The target is a thioredoxin domain-containing protein from Comamonadaceae.

Target sequence, possibly a single domain: MANASAIEPTVRVVCLCASWCGVCRDFVSQYQETMRATPSVVFDWYDIEDDVERLGDVDVESFPCILIGVQGEPVFFGPITPNRGSLELLIQRAPNMTPLPQSQVDRDRLETILRIK

Starting nanobody, numbered sequentially: QVQLVESGGGLVQTGDSLRLSCAASGRTFSIKNMGWFRQAPGKERELVAAIFRNGRYTYYADFAKGRFTISRDNAKNMLYLRMSSLKPEDTAVYYCAASTRASGLRRMERYEYWGQGTQVTVSS

This is the structural model for those sequences.
């Protein structure tokens, strides 16, 4: 039977940041520019302090921290250089990335984050 | 688990400086956020300063800004608070605290581990 998901995969980008972090505040405009330039991608921004009830205990090492999902499967999780170019390159590569292994620490939580409405 | 031991408190005069230290031991690899809190007699415990796991992101209570500096040495599992221009209202028991969570830098309820405290008394 033909699969209804044969069209282009859904890419979702989640930025995890904190308002008390200056790098995060400086990154907001770059993130918004990227979002406007890639309307086919779903973008979310969560604050690890304000959104802790939804995020749970996600293990962020530094900011900005980017989570990318393809068809609901996490393919990237980690800090990036906080500019539009770095984010765009990562998004461009996402459909060809191997999903994070099931043995990855926090993989279930990353999947949960990708499902936040 | 994690044990925290403060040192460096004492009796000083208004305008003096002090450096508090906190040694962490045990499962220190799990520590993310660390902070200094204080409690004066009859008052609730309050945040003084906090520092993120990477040692680069800091937060200071308004009364501490410009006078206190928090820092950490992850290689030695040490947390520090350098206090300058001390005032009588800084008199309190100072507590070292640590969290295994990346979130909640400024939220006291997110800190799971606490030291016994070290007394700082600032005379006029």
């Amino acid at each position: 039977m033909a699969n209804a998901s044969a069209i282009e995969p859904t890419v979702r980008v989640v930025c995890l940041c904190a308002s008390w972090c200056g790098v995060c505040r400086d990154f907001v405009s770059q993130y918004q520019e990227t979002m406007r330039a890639t309307p086919s991608v779903v973008f979310d921004w969560y604050d690890i302090e304000d959104d802790v009830e939804r995020l749970g205990d996600v293990d962020v090492e530094s900011f900005p921290c980017i989570l990318i999902g393809v068809q609901g499967e996490p393919v990237f999780f980690g800090p990036i250089t906080p500019n539009r170019g770095s984010l765009e390159l990562l998004i461009q590569r996402a459909p060809n990335m191997t999903p994070l292994p099931q043995s990855q620490v926090d993989r279930d939580r990353l999947e949960t984050i990708l499902r936040i409405k | 688990q994690v044990q925290l031991v403060e040192s460096g408190g004492g009796l000083v005069q208004t305008g003096d400086s002090l450096r508090l230290s906190c040694a962490a031991s045990g499962r220190t690899f799990s520590i993310k956020n660390m902070g200094w809190f204080r409690q004066a007699p009859g008052k609730e415990r309050e945040l003084v300063a906090a520092i993120f796991r990477n040692g680069r992101y800091t937060y200071y209570a308004d009364f501490a800004k410009g006078r206190f500096t928090i820092s950490r040495d992850n290689a030695k599992n040490m947390l520090y608070l350098r206090m300058s221009s001390l005032k009588p209202e800084d008199t309190a028991v100072y507590y070292c605290a640590a969290s295994t969570r990346a979130s909640g830098l400024r939220r006291m309820e997110r800190y799971e581990y606490w030291g016994q405290g070290t007394q700082v008394t600032v005379s006029s």

All structures and outcomes here are computed predictions, with no experimental confirmation.

## Variant 1: position 52

Problem: The binder's F52, in CDR2, packs against target W20 and F63. Does F to W at position 52 preserve, improve or reduce predicted binding?

Solution: It improves it, and this becomes the working design. Tryptophan keeps both contacts, reaches target I48 and hydrogen-bonds to the backbone of target E61. The larger ring probably fills this hydrophobic patch better.

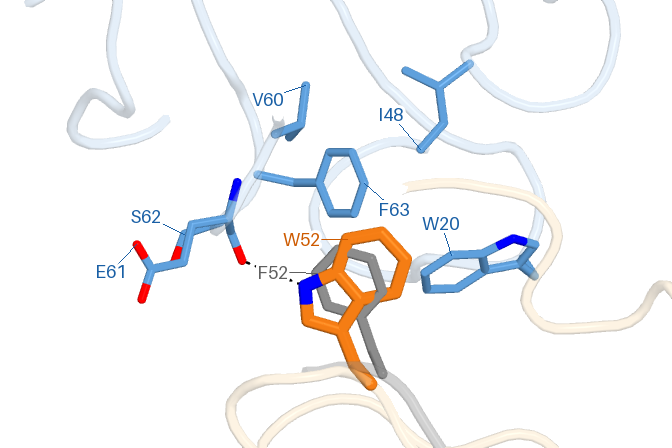
F to W at position 52, with the old side chain gray, the new one orange, and target residues including W20, I48, E61 and F63 blue. The close-ups each come from a single predicted structure, whose polar contacts are dashed; the text counts only contacts that most of the models share.

## Variant 2: positions 53, 103, 107 and 110

Problem: This variant combines R to T at position 53, S to G at 103, R to F at 107 and R to S at 110. Binder R53 and R107 form salt bridges with target D59 and D50 respectively. Binder S103 contacts target I48 and D57, and binder R110 grazes target V52 and D57. How does predicted affinity compare with the working design's?

Solution: It falls far short, and the complex cannot be modelled with confidence. Removing three positive charges facing an acidic surface may be responsible, but no single edit can be blamed.

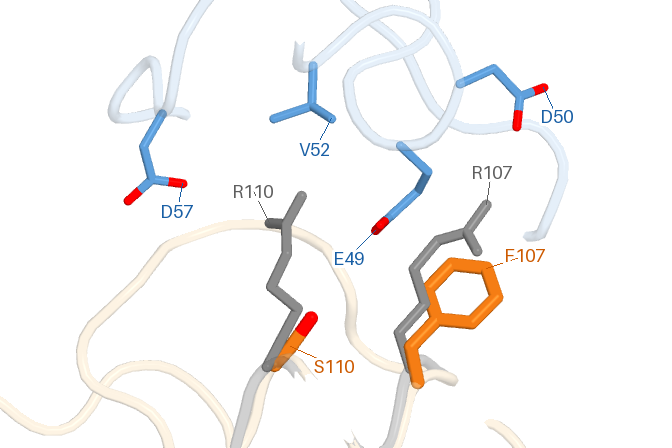
R to F at position 107 and R to S at 110, overlaid on the earlier pose near target E49, D50, V52 and D57.

## Variant 3: position 104

Problem: The binder's G104, in CDR3, makes a backbone hydrogen bond to target E49. Is G to T at position 104 good or bad for binding?

Solution: Good, by prediction, and the edit is kept. Threonine packs against target E49, while binder R106 gains a backbone hydrogen bond to that residue. A small branched side chain may steady the loop without crowding it.

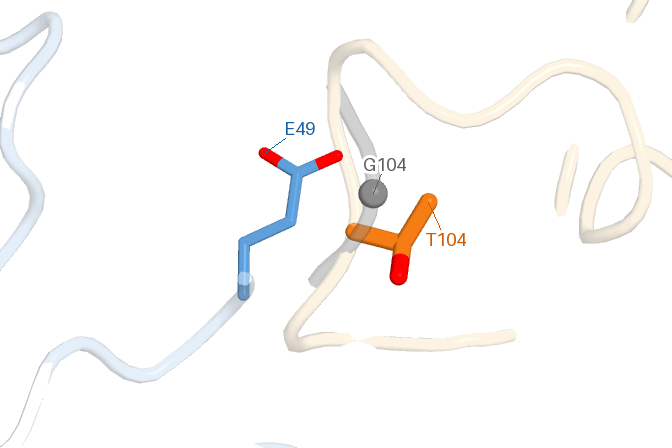
G to T at position 104, beside target E49.

## Variant 4: position 105

Problem: The binder's L105, in CDR3, rests against target W20, and its backbone hydrogen-bonds to target E49. Does L to S at position 105 undermine the working design?

Solution: Yes, predicted binding drops sharply, and no reliable placement of the binder emerges. Serine is probably too small and polar to cover the target's tryptophan.

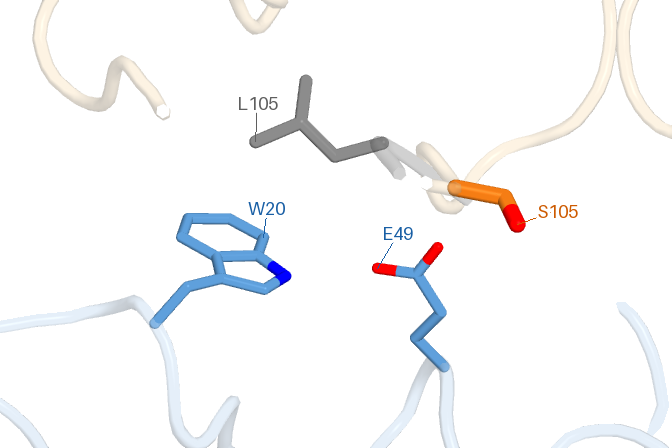
L to S at position 105, overlaid on the earlier pose near target W20 and E49.

## Variant 5: position 104

Problem: The binder's T104 packs against target E49. Predict the consequence of T to L at position 104 for target engagement.

Solution: Probably weaker engagement, so threonine stays. Leucine touches target I48, E49 and V52, but binder W52 loses target I48, and binder R107 loses a salt bridge with target E53. The extra bulk seems to disturb neighbouring contacts.

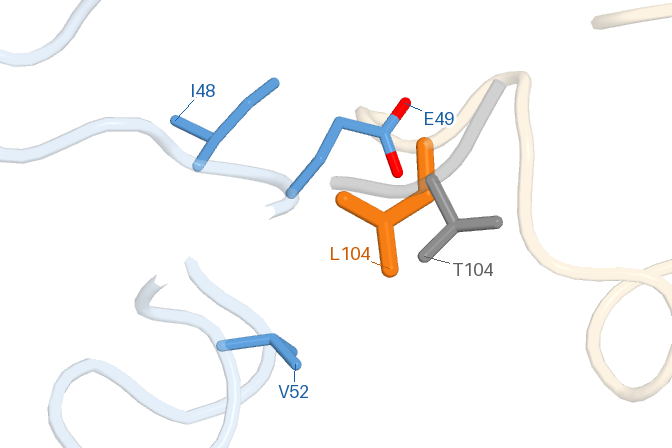
T to L at position 104, among target I48, E49 and V52.

## Variant 6: position 104

Problem: With binder T104 still against target E49, does T to R at position 104 preserve, improve or reduce predicted binding?

Solution: It greatly reduces it. Arginine packs against target I48, E49 and V52 and hydrogen-bonds to the target backbone at I48 and G56. However, binder W52 again loses target I48, and binder R53 trades its salt bridge from target D59 to E61. Here, size appears to outweigh complementary charge.

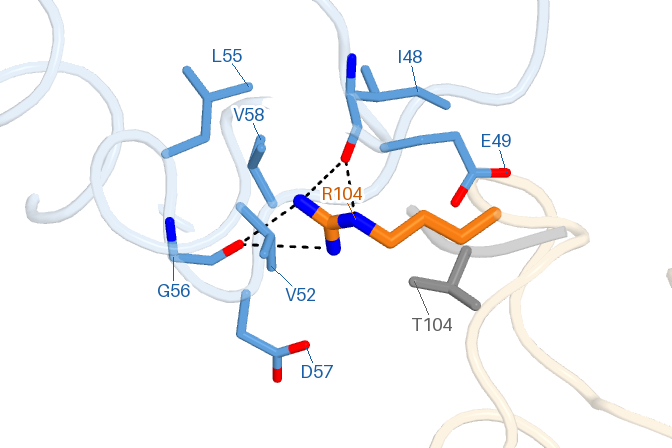
T to R at position 104, with target residues including I48, E49, V52 and G56.

## Variant 7: position 107

Problem: The binder's R107, in CDR3, packs against and hydrogen-bonds to target E49, and forms a salt bridge with target E53. How does R to M at position 107 compare with the working design in predicted affinity?

Solution: It falls short. Methionine keeps the packing and its own backbone's hydrogen bond to target E49, but loses the other hydrogen bond and the salt bridge. Arginine's charged tip probably matters beside these acidic residues.

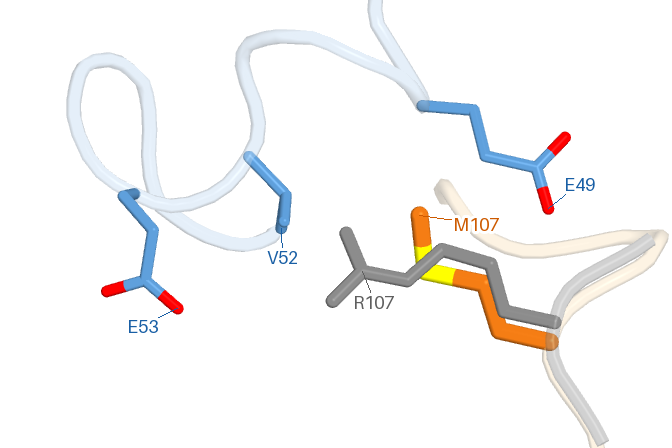
R to M at position 107, near target E49, V52 and E53.

## Variant 8: position 106

Problem: The binder's R106, in CDR3, packs against target W20 and E49, hydrogen-bonds to E49 through its backbone, and forms salt bridges with target E49 and D50. Is R to W at position 106 good or bad for binding?

Solution: Bad, according to the prediction. Tryptophan still packs against and hydrogen-bonds to target E49, but loses target W20 and both salt bridges. A flexible, positive side chain seems to suit this partly aromatic, partly acidic spot better.

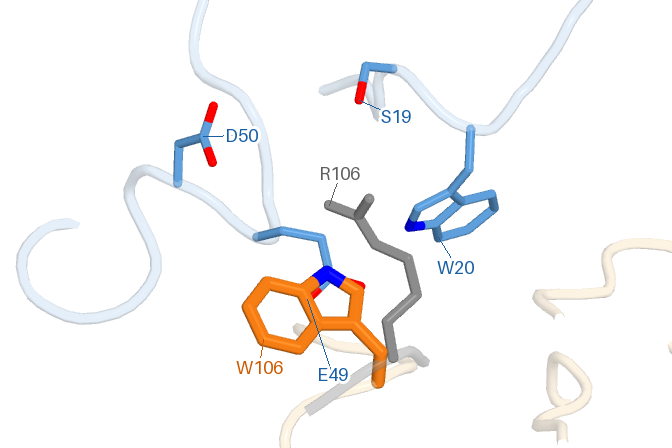
R to W at position 106, near target S19, W20, E49 and D50.

## Variant 9: position 53

Problem: The binder's R53, in CDR2, forms a salt bridge with target D59. Does R to K at position 53 undermine the working design?

Solution: No, it improves predicted binding and is carried forward. Lysine forms salt bridges with both target D59 and E61, and packs against E61. Its compact charged tip may fit more easily between the two acids.

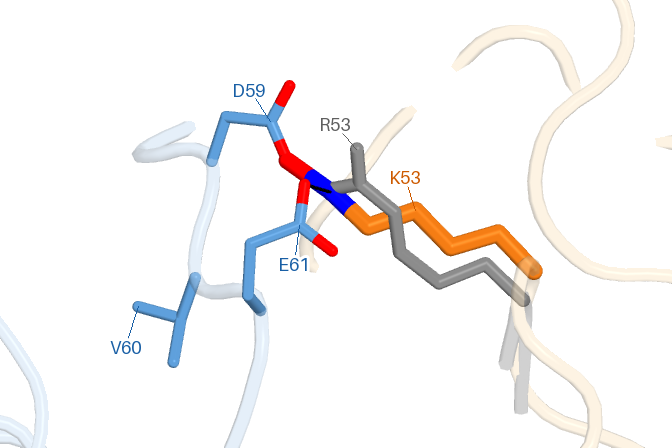
R to K at position 53, beside target D59, V60 and E61.

## Variant 10: position 104

Problem: The binder's T104 now only brushes target E49. Predict the consequence of T to D at position 104 for target engagement.

Solution: Probably much weaker engagement. The binder shifts, aspartate lands against target M35, and binder K53 loses target E61. Repulsion from the acidic surface around target E49 is a plausible cause.

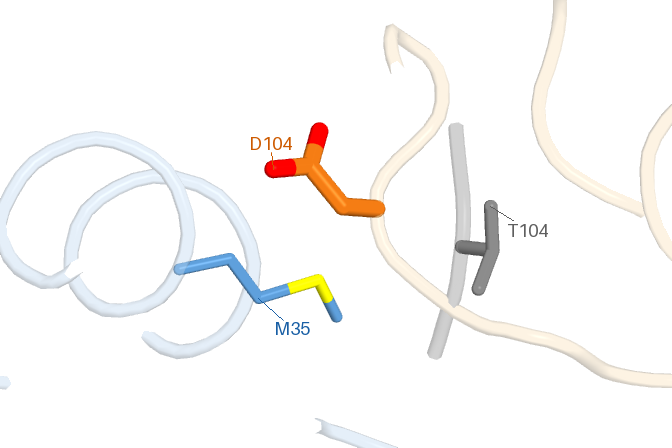
T to D at position 104, near target M35, with the old binder overlaid on the new pose.

## Variant 11: positions 59, 99, 101 and 105

Problem: This variant combines Y to F at position 59 in CDR2 with three CDR3 edits: S to T at 99, R to S at 101 and L to F at 105. Binder Y59 and L105 pack against target W20, and L105's backbone hydrogen-bonds to target E49. Binder R101 grazes target D57, while binder S99 makes no consistent contact. Is predicted binding preserved, improved or reduced?

Solution: Improved, and all four edits join the working design. Both phenylalanines pack against target W20, the backbone bond to target E49 persists, and binder S101 hydrogen-bonds to target D57. Binder T99 remains without a steady partner. Aromatic packing or the new hydrogen bond may help, but their contributions cannot be separated.

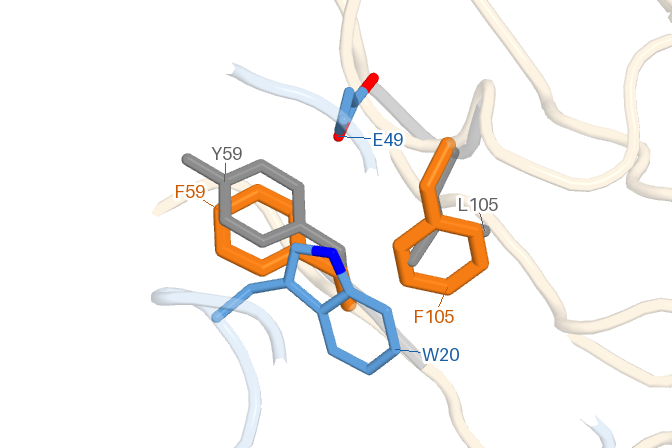
L to F at position 105 and Y to F at 59, with target W20 and E49.

## Variant 12: position 105

Problem: The binder's F105 lies against target W20, with its backbone bonded to target E49. How does F to W at position 105 compare with the working design in predicted affinity?

Solution: It falls short. Tryptophan keeps both contacts and adds a hydrogen bond to target E49. However, binder F59 loses target W20, and binder W52 loses its bond to target E61's backbone, suggesting that the larger ring unsettles nearby residues.

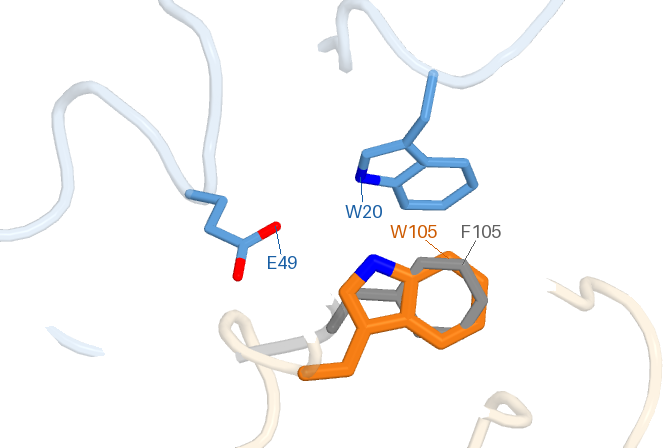
F to W at position 105, beside target W20 and E49.

## Variant 13: position 53

Problem: The binder's K53 forms salt bridges with target D59 and E61. Is K to Y at position 53 good or bad for binding?

Solution: Neither: predicted binding is about the same, and lysine stays. Tyrosine packs against both acids and hydrogen-bonds to target D59 and the backbone of target V60. These contacts apparently compensate for the missing charge.

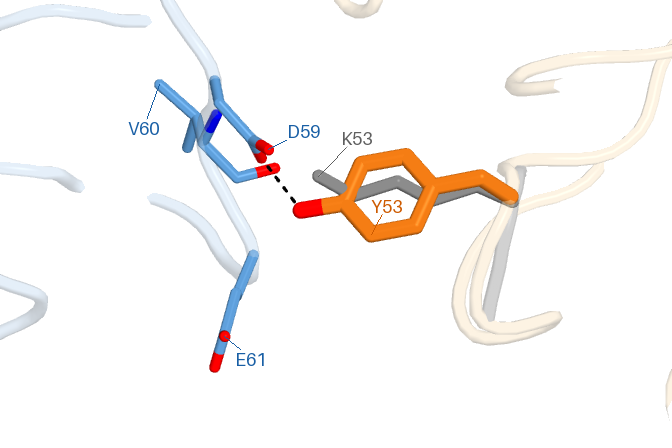
K to Y at position 53, beside target D59, V60 and E61.

## Variant 14: position 101

Problem: The binder's S101 hydrogen-bonds to target D57. Does S to N at position 101 undermine the working design?

Solution: No, it keeps pace in predicted binding, though serine is retained. Asparagine packs against target D57 without the hydrogen bond, suggesting that this bond is dispensable.

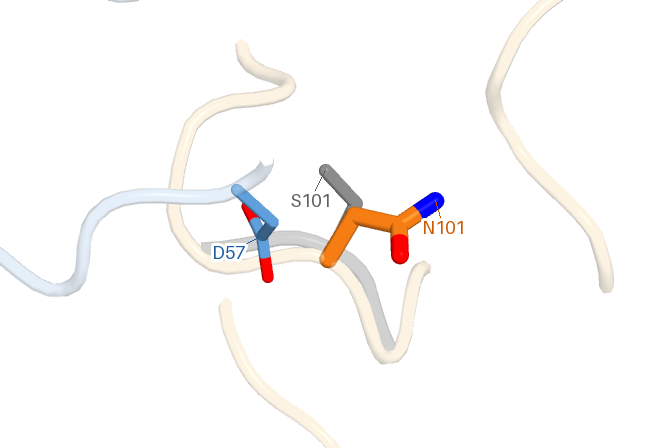
S to N at position 101, beside target D57.

## Variant 15: position 105

Problem: The binder's F105 contacts target W20 and, through its backbone, target E49. Predict the consequence of F to Y at position 105 for target engagement.

Solution: Probably much weaker engagement. Tyrosine keeps both contacts, and binder R106 even gains salt bridges with target E49 and D50, so the contacts do not explain the drop. The added hydroxyl may be hard to accommodate.

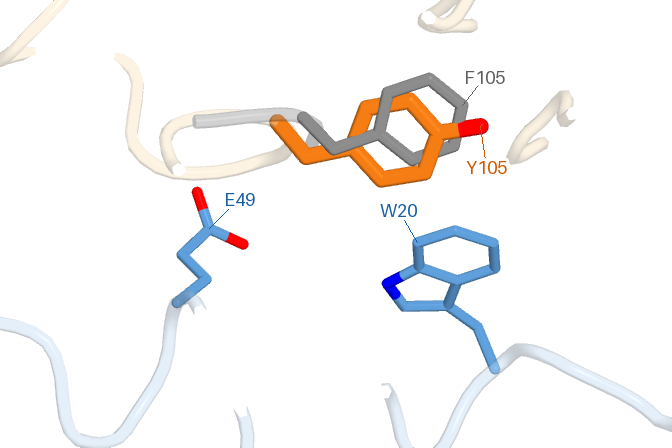
F to Y at position 105, beside target W20 and E49.

## Variant 16: position 57

Problem: The binder's Y57, in CDR2, packs against target W20, S62 and F63 and hydrogen-bonds to F63's backbone. Does Y to K at position 57 preserve, improve or reduce predicted binding?

Solution: It reduces it. Lysine retains only the contact with target W20, and binder W52 and N54 each lose a hydrogen bond to the target backbone. Tyrosine's ring and hydroxyl probably help hold CDR2 against this patch.

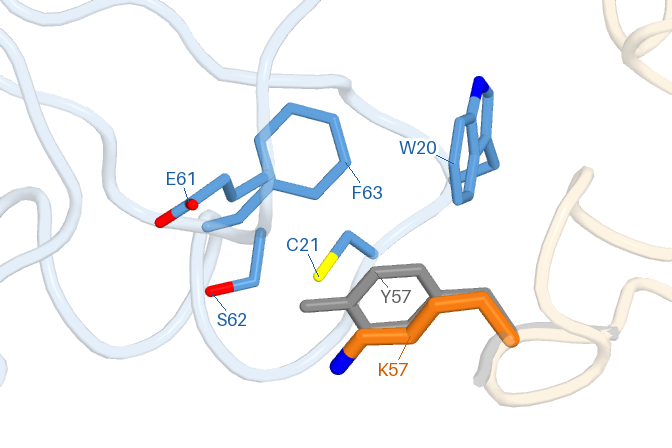
Y to K at position 57, with target residues including W20, S62 and F63.

## What the predictions favor

The best design is variant 11, which also carries the edits from variants 1, 3 and 9. It is predicted to bind far better than the starting nanobody, with a confidently modelled interface.

Final sequence: QVQLVESGGGLVQTGDSLRLSCAASGRTFSIKNMGWFRQAPGKERELVAAIWKNGRYTFYADFAKGRFTISRDNAKNMLYLRMSSLKPEDTAVYYCAATTSASTFRRMERYEYWGQGTQVTVSS

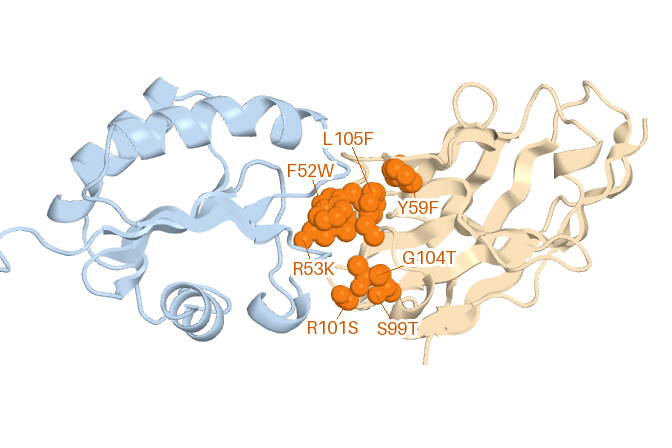
The final complex, with the target pale blue, the binder pale orange and side chains that differ from the start as orange spheres.

The predictions favor a hydrophobic cluster around target W20, formed by binder W52, Y57, F59 and F105, with W52 and Y57 also reaching target F63 and the target backbone. Position 105 appears especially selective: leucine or phenylalanine suits it, while tryptophan fares worse and serine and tyrosine far worse.

Around that cluster, the acidic target favors positive or hydrogen-bonding partners. Binder K32 and K53 meet target D59, with K53 also reaching target E61, though tyrosine does about as well at 53. Binder R106 and R107 are best kept beside target E49. Binder residues 101 to 103 hydrogen-bond to target D57, and 101 accepts either serine or asparagine.

At binder position 104, the predictions favor small, neutral threonine. They argue against bulk or negative charge there, against losing the ring at binder position 57, and against replacing the arginines at 106 and 107 with hydrophobic residues.